Binding this site means covering an uneven patch of strands and loops, where tryptophan, proline and valine sit among histidines, an arginine and exposed backbone. A binder has to bury the greasy parts without leaving polar groups short of partners. The target is a putative gamma-glutamylcyclotransferase from Actinomycetes, possibly just one domain of it.

Target sequence: MTHTATRLARPTSKPSGRLGQLSEDQEPLFVYGSLRFPEVLLALLDRVPANAPAQAQGWRVAALADYVYPALVPAPGTANGILLLGLTTQEWHVLDAFENEIYQLHCLSLDNNRSGWAYVCHSFVGVLPQDWDAKHFAEHELDSYVERCRIWRQRHESVRTDLGQAGSR

The starting design, an 86-residue minibinder: MKLDKWKVYVESDGEVEVKPVVEDAILITVNGVEIFINVIDGVFYVSIDDKFYVFEPDEENPDEPIFKLPEFEGKEINLTIRFEKL

Predicted structure:
């Protein structure tokens, strides 16, 4: 007799908790760290979404002691980033699954009367006094970071595909 | 002063100034020490000098949280920041 195995509910039993705040699947995402880079977006989404420069006043993009990626913290200036547009529901789920659980998802006011959702560090981390150096990240960290994104995406798709016998792509 | 959906009360025996930055962000200055606060969805993000704090109102007093900064504990100048939900 061929074995009929009960497929386990996947390890990520996280409901759509953070994404439950979104009202529709076309909501813009403000990114200020590693997701600013087309190479990272390609690794995670297989495309570079339409995007525009954006700024969040009252924040800075701070370096972290133990991570190559930054956090937003309160400050007198502005945090520079890009606003990703036209993300599909699946793309939102991929990015949300990729983001560390130490972040909360908040809707920030941006320049030019725009709003955008952003992952804001909610837990204490070792915040450094210097700003995150995007040029240094691009020169020294990006290639290995992109490779980790590719590996992560491949694993994520394999788990989703294995569980997808109950659902579709 | 108003901070998003909160009133802010600053109690100190130092020289206090409170200024808005944007609707959900304020600057509190106490004897020249700058404290930046952003509030989003009831979560309070605080920077003072190069230090960062995050707090949420506790469940026992969710509408009137009080925050005391370690930088003012045991100092000559006292500072208490209290919020009242609007």
């Amino acid at each position: 007799m061929t074995h009929t195995a009960t497929r386990l509910a996947r390890p990520t039993s996280k409901p759509s908790g953070r994404l439950g705040q979104l009202s529709e699947d076309q909501e813009p995402l403000f990114v200020y760290g590693s997701l600013r880079f087309p190479e990272v977006l390609l690794a995670l989404l297989d495309r570079v979404p339409a995007n525009a420069p954006a700024q969040a006043q009252g924040w800075r993009v701070a370096a972290l002691a133990d991570y190559v990626y930054p956090a937003l913290v309160p400050a007198p200036g502005t945090a520079n980033g890009i606003l990703l547009l036209g993300l599909t529901t699946q793309e939102w789920h991929v990015l949300d699954a990729f983001e560390n659980e130490i972040y909360q998802l908040h809707c920030l006011s941006l320049d030019n009367n725009r709003s955008g959702w952003a992952y804001v560090c909610h837990s204490f981390v070792g915040v450094l006094p210097q700003d995150w150096d995007a040029k240094h990240f691009a020169e020294h960290e990006l290639d290995s970071y992109v490779e980790r994104c590719r590996i992560w995406r491949q694993r994520h798709e394999s788990v989703r595909t294995d569980l997808g016998q109950a659902g579709s792509r | 002063m108003k901070l998003d959906k909160w009133k802010v009360y600053v109690e100190s025996d130092g020289e206090v100034e409170v200024k808005p930055v944007v609707e959900d962000a304020i600057l509190i200055t106490v004897n020249g020490v700058e404290i930046f606060i952003n509030v989003i969805d009831g979560v309070f993000y605080v920077s003072i000098d190069d230090k960062f704090y995050v707090f949420e109102p506790d469940e026992e007093n969710p509408d009137e949280p009080i925050f005391k900064l370690p930088e003012f504990e045991g100092k000559e100048i006292n500072l208490t920041i209290r919020f009242e939900k609007l």

All structures and binding effects described here come from computational prediction, and none from a bench experiment. Each mutant is built on the best design so far, the incumbent, and compared with it. Mutations are always in the binder.

The first mutant has leucine in place of Asp41, a loop residue that hydrogen-bonds to the target's His106. It ranks far lower, and no reliable binding arrangement emerges. Leucine is close to aspartate in size but has no side-chain hydrogen-bonding group, so the lost polar link is a plausible cause.

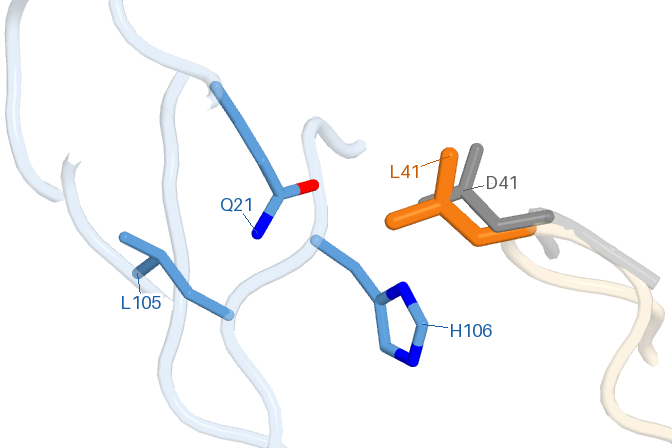
Leucine in place of Asp41, laid onto the earlier design's pose near target Gln21, Leu105 and His106, with the old side chain gray, the new one orange and target residues blue. Here and below, any dashes link polar atoms that lie close in one sampled model; the discussion ignores those that don't recur across predictions.

Next, methionine replaces both Asp50, a loop residue resting on target Pro129, and Phe52, a strand residue lying against target Val73, Pro74 and Val127. Predicted affinity decreases sharply, and the binder cannot be placed with confidence. A flexible chain may cover that nonpolar patch less well than a flat ring, though this mutant cannot separate the two mutations.

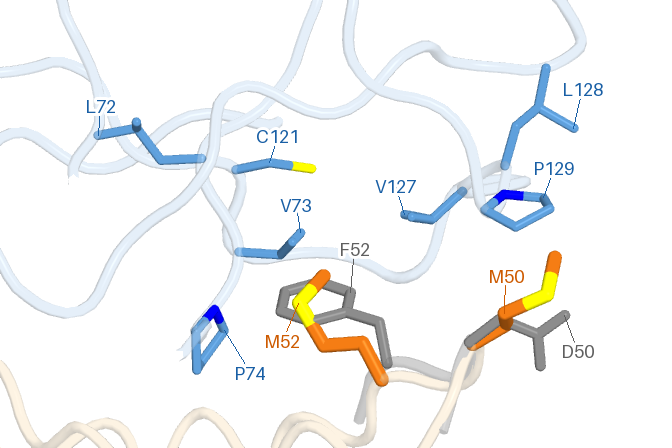
Methionines in place of Asp50 and Phe52, laid onto the earlier pose, with target Val73, Pro74, Val127 and Pro129.

Another mutant combines phenylalanine in place of Asp41 with serine in place of Tyr45. The aspartate and the tyrosine both hydrogen-bond to target His106, and the tyrosine also reaches from its strand to target Trp59, Pro74 and Val120. The predicted effect is strongly negative, with no dependable complex. Serine is too small to fill the ring's space and phenylalanine cannot make the aspartate's bond, so either could be responsible.

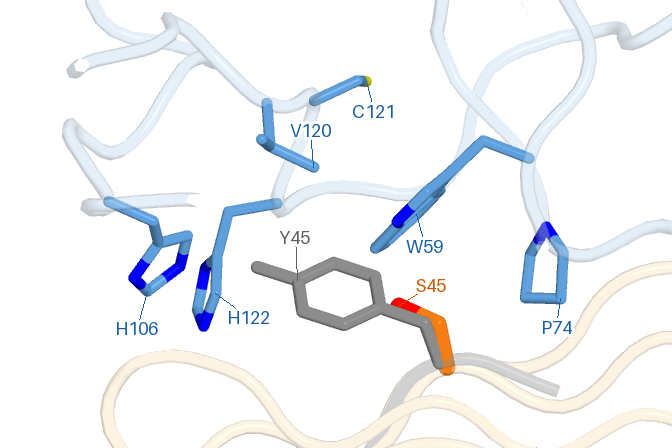
Serine in place of Tyr45, laid onto the earlier pose, among target Trp59, Pro74, His106 and Val120.

Then come asparagine in place of Tyr45 and leucine in place of Phe52, two rings that both touch target Pro74. This mutant ranks much lower, and its position on the target is uncertain. Both replacements are smaller and nonaromatic, which probably leaves too little surface against the target's hydrophobic residues.

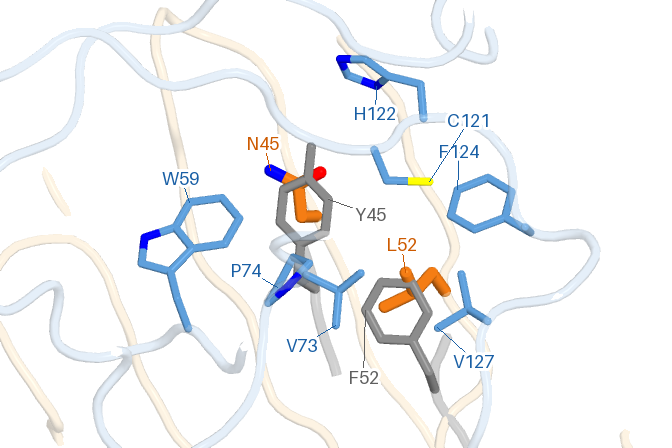
Asparagine in place of Tyr45 and leucine in place of Phe52, with target Trp59, Val73, Pro74 and Val127.

Isoleucine in place of Val22 alters a strand residue that leans on target Gln57. Predicted affinity increases, and this mutant becomes the incumbent. Gln57 remains the partner. Isoleucine keeps the branched shape that suits a strand, and its extra carbon may fit more snugly against the glutamine.

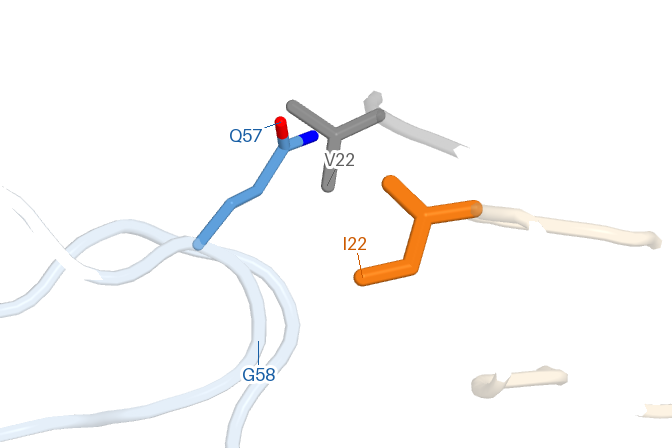
Isoleucine in place of Val22, beside target Gln57 and Gly58.

The next mutation is tyrosine in place of Ile40, a strand residue that touches target His106 and Leu108 in the incumbent. The predicted effect is heavily negative, and the model finds no convincing way to dock the binder. The likeliest reading is that a long, rigid ring does not fit this space.

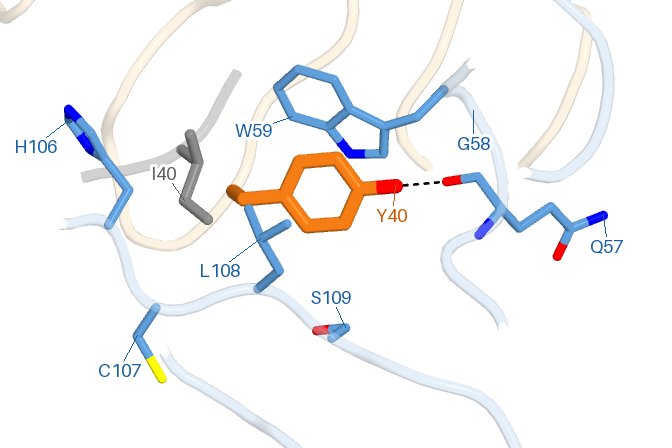
Tyrosine in place of Ile40, near target Trp59, His106 and Leu108.

Glycine in place of Asp50 removes the side chain that rests on target Pro129. The ranking is essentially unchanged, and the incumbent stays. Glycine makes no lasting contact with the target, so the Pro129 contact looks dispensable. That shifts suspicion for the double methionine result toward position 52, although a bulky residue at 50 could do harm that glycine does not.

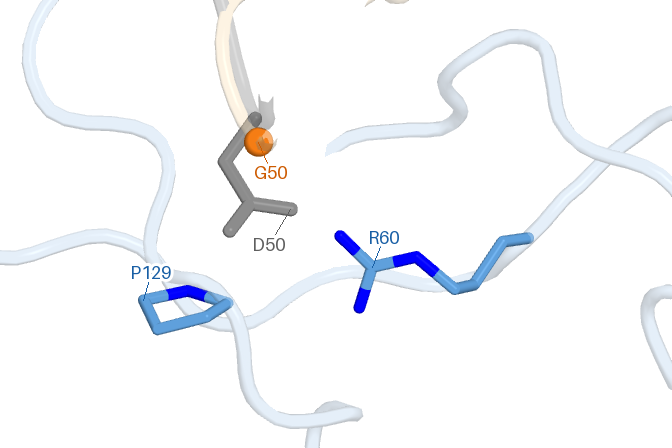
Glycine in place of Asp50, with target Arg60 and Pro129.

Now valine goes in place of Ile40, the neighbor of target His106 and Leu108, and glutamate in place of Lys68, a strand residue with no persistent target contact. The mutant ranks higher, and both mutations are carried forward. Val40 touches target Trp59 as well as His106 and Leu108, and binder Asp41 gains a hydrogen bond to the backbone of target Cys107. A smaller side chain may let this region settle closer, which would fit the tyrosine result. Glu68 stays clear of the target, but its charge reversal could also contribute.

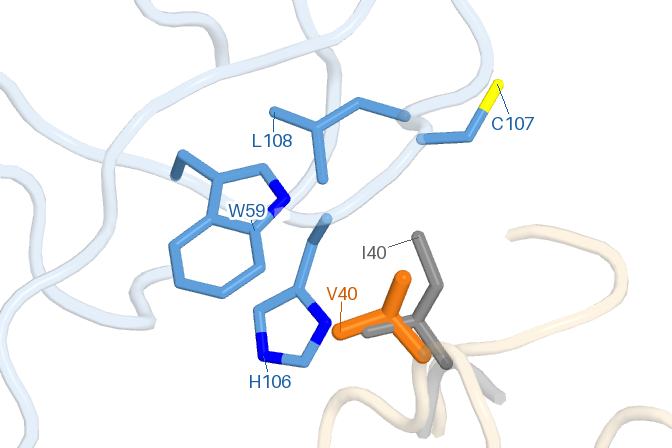
Valine in place of Ile40, with target Trp59, His106, Cys107 and Leu108.

The following mutant has proline in place of Val54, a strand residue against target His122 and Phe124, and alanine in place of Glu56, a loop residue hydrogen-bonded to the backbone of target Arg10. Predicted affinity decreases steeply. Pro54 keeps His122 but trades Phe124 for Ser123, and Ala56 makes no regular contact. Binder Asp41 loses its bond to target Cys107, while it picks up packing on His106 and binder Asp50 touches Pro129. Proline lacks a backbone NH and tends to distort strands, which may explain these shifts, but the lost glutamate bond is also a candidate.

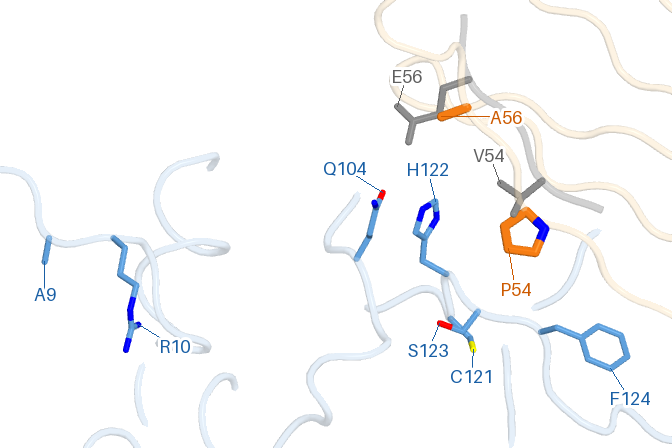
Proline in place of Val54 and alanine in place of Glu56, with target Arg10, His122, Ser123 and Phe124.

Leucine in place of Glu56, the partner of target Arg10, is then paired with isoleucine in place of Pro62, a loop residue without a stable target contact. The predicted effect is about neutral, and neither mutation is kept. Leu56 lies against target Arg7, while Ile62 stays off the interface. The Arg10 bond seems replaceable, which makes the proline the stronger suspect in the previous mutant.

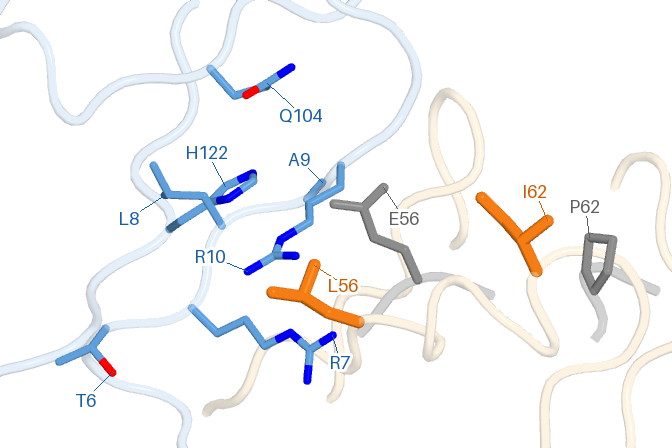
Leucine in place of Glu56 and isoleucine in place of Pro62, with target Arg7, Arg10 and His122.

Next, phenylalanine goes in place of Asn38, a strand residue that touches target Trp59 and hydrogen-bonds to the backbone of Gly58. With it comes methionine in place of Phe52, which now contacts target Val73, Pro74, Phe124 and Val127. This mutant ranks far lower and yields no trustworthy complex. It gives up both a backbone hydrogen bond and a well-seated ring, and either loss might be enough.

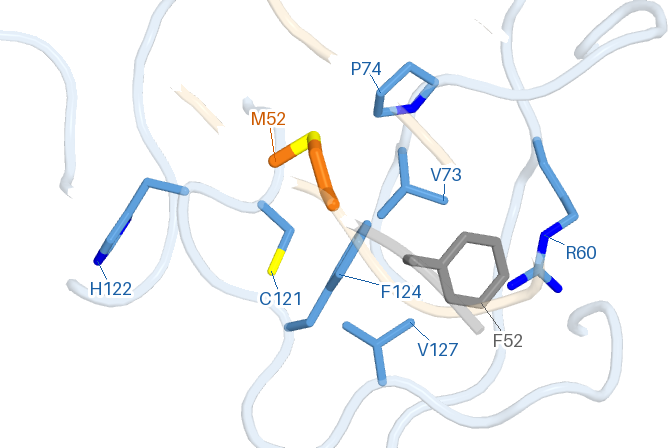
Methionine in place of Phe52, with target Val73, Pro74, Phe124 and Val127.

Threonine in place of Phe36 changes a strand residue that spans target Gly58, Pro74, Ala75 and Pro76. It comes with phenylalanine in place of Pro62, away from the interface. The predicted effect is strongly negative. Thr36 reaches only Pro74 and Ala75, and Phe62 finds no steady partner. Binder Val21 now touches target Pro76 and Asp41 packs against His106, but the Asp41 bond to target Cys107 and the Val54 contact with target Phe124 disappear. Losing the broad ring probably lets the binder shift, though an effect from position 62 cannot be excluded.

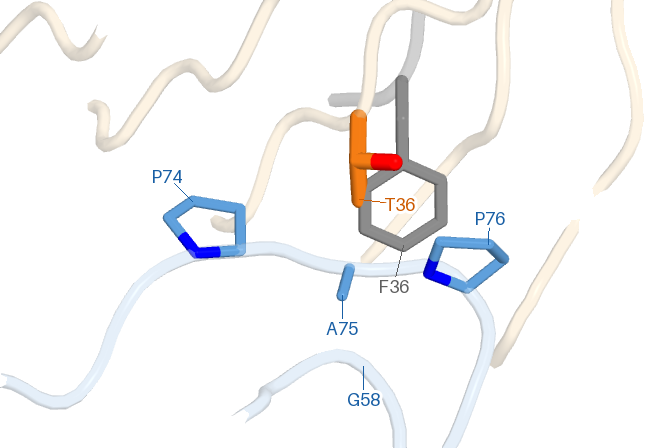
Threonine in place of Phe36, with target Gly58, Pro74, Ala75 and Pro76.

A triple mutant has phenylalanine in place of Tyr45, isoleucine in place of Val46 and tyrosine in place of Phe52. In the incumbent, Tyr45 sits among target Trp59, Pro74, His106, Val120, His122 and Phe124, hydrogen-bonding to both histidines. Val46 only grazes target Pro74, and Phe52 covers the patch around target Val73 and Val127. Predicted affinity increases, and all three mutations enter the incumbent. Phe45 keeps the same neighbors without the hydrogen bonds, suggesting that the ring matters more than the hydroxyl. Ile46 remains marginal, while Tyr52 keeps its packing and adds a hydrogen bond to target Arg60. That bond is an appealing explanation, but the credit cannot be divided.

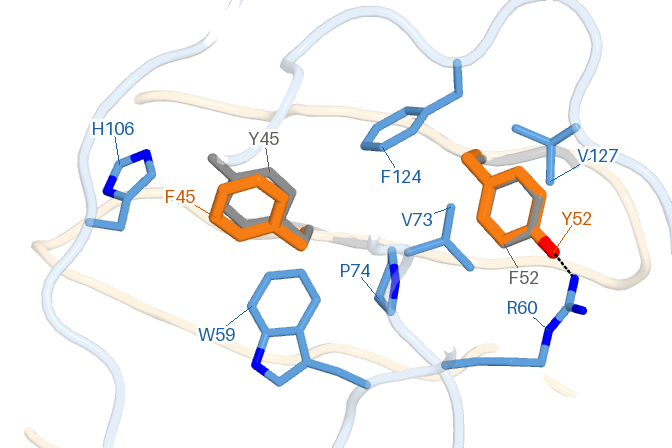
Phenylalanine in place of Tyr45 and tyrosine in place of Phe52, with target Trp59, Arg60, Pro74, His106 and Phe124.

Then threonine goes in place of Asp24, a loop residue that just brushes target Ser109, and valine in place of Lys51, a strand residue with no consistent target contact. The mutant ranks higher and takes over as incumbent. Neither new side chain holds a contact with the target, so the contacts do not explain the gain.

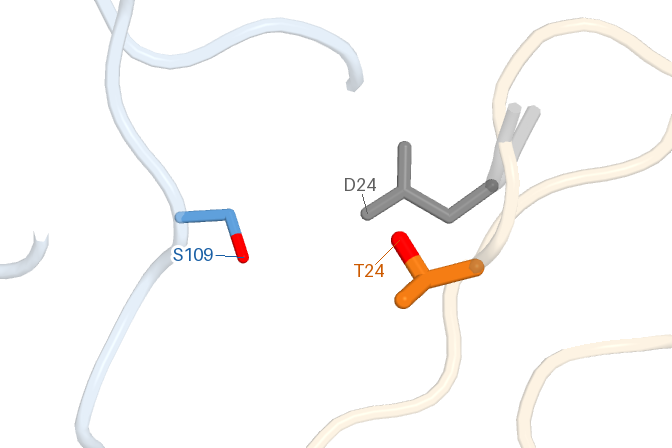
Threonine in place of Asp24, near target Ser109.

Methionine in place of Phe36, which covers target Gly58 and Pro74 through Pro76, is combined with aspartate in place of Ile46, at the fringe of target Pro74. Predicted affinity decreases greatly, and no credible bound arrangement is found. Losing the ring at 36 echoes the threonine mutant, but aspartate is also a poor strand former and may unsettle the binder itself.

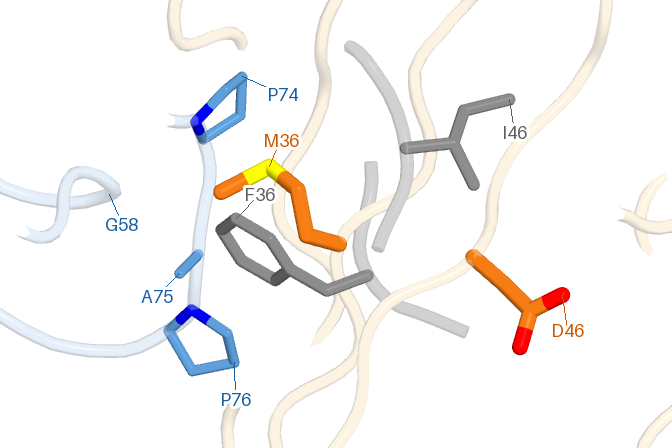
Methionine in place of Phe36 and aspartate in place of Ile46, with target Gly58, Pro74, Ala75 and Pro76.

The best design overall is therefore the incumbent carrying Ile22, Thr24, Val40, Phe45, Ile46, Val51, Tyr52 and Glu68. It ranks far higher than the starting design, and its interface is predicted with confidence.

Final sequence: MKLDKWKVYVESDGEVEVKPVIETAILITVNGVEIFINVVDGVFFISIDDVYYVFEPDEENPDEPIFELPEFEGKEINLTIRFEKL

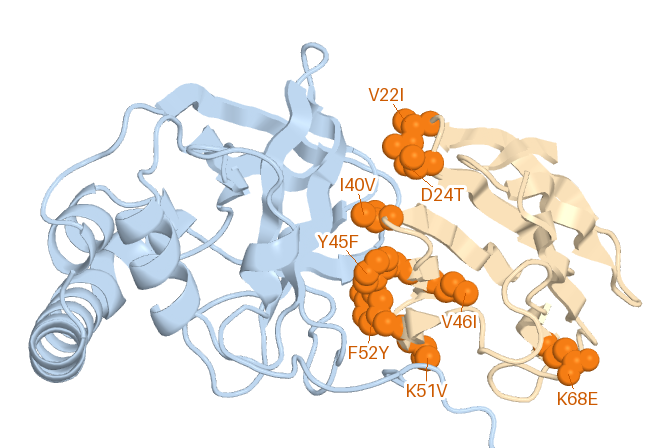
The whole final complex, with the target pale blue, the binder pale orange and the side chains that differ from the start shown as orange spheres.

For this target, the predictions favor aromatic rings at binder positions 36, 45 and 52, gathered around target Pro74. Phenylalanine suits 36 and 45, and tyrosine at 52 can also reach target Arg60. They favor compact, branched nonpolar residues nearby: isoleucine at 22 against target Gln57, valine at 40 against Trp59, His106 and Leu108, and valine at 54 against His122 and Phe124. The polar link with the clearest support runs from binder Asp41 to target His106. Binder Asn38 and Ser47 hydrogen-bond to the target backbone at Gly58 and Pro74, though neither is tested alone. Binder loop positions 50, 56 and 62 tolerate some change.

The predictions argue against a bulky ring at 40 and a nonpolar residue at 41. On the less direct evidence of combined mutations, they also argue against proline at 54 and against replacing any of the aromatic rings with a smaller or more flexible side chain.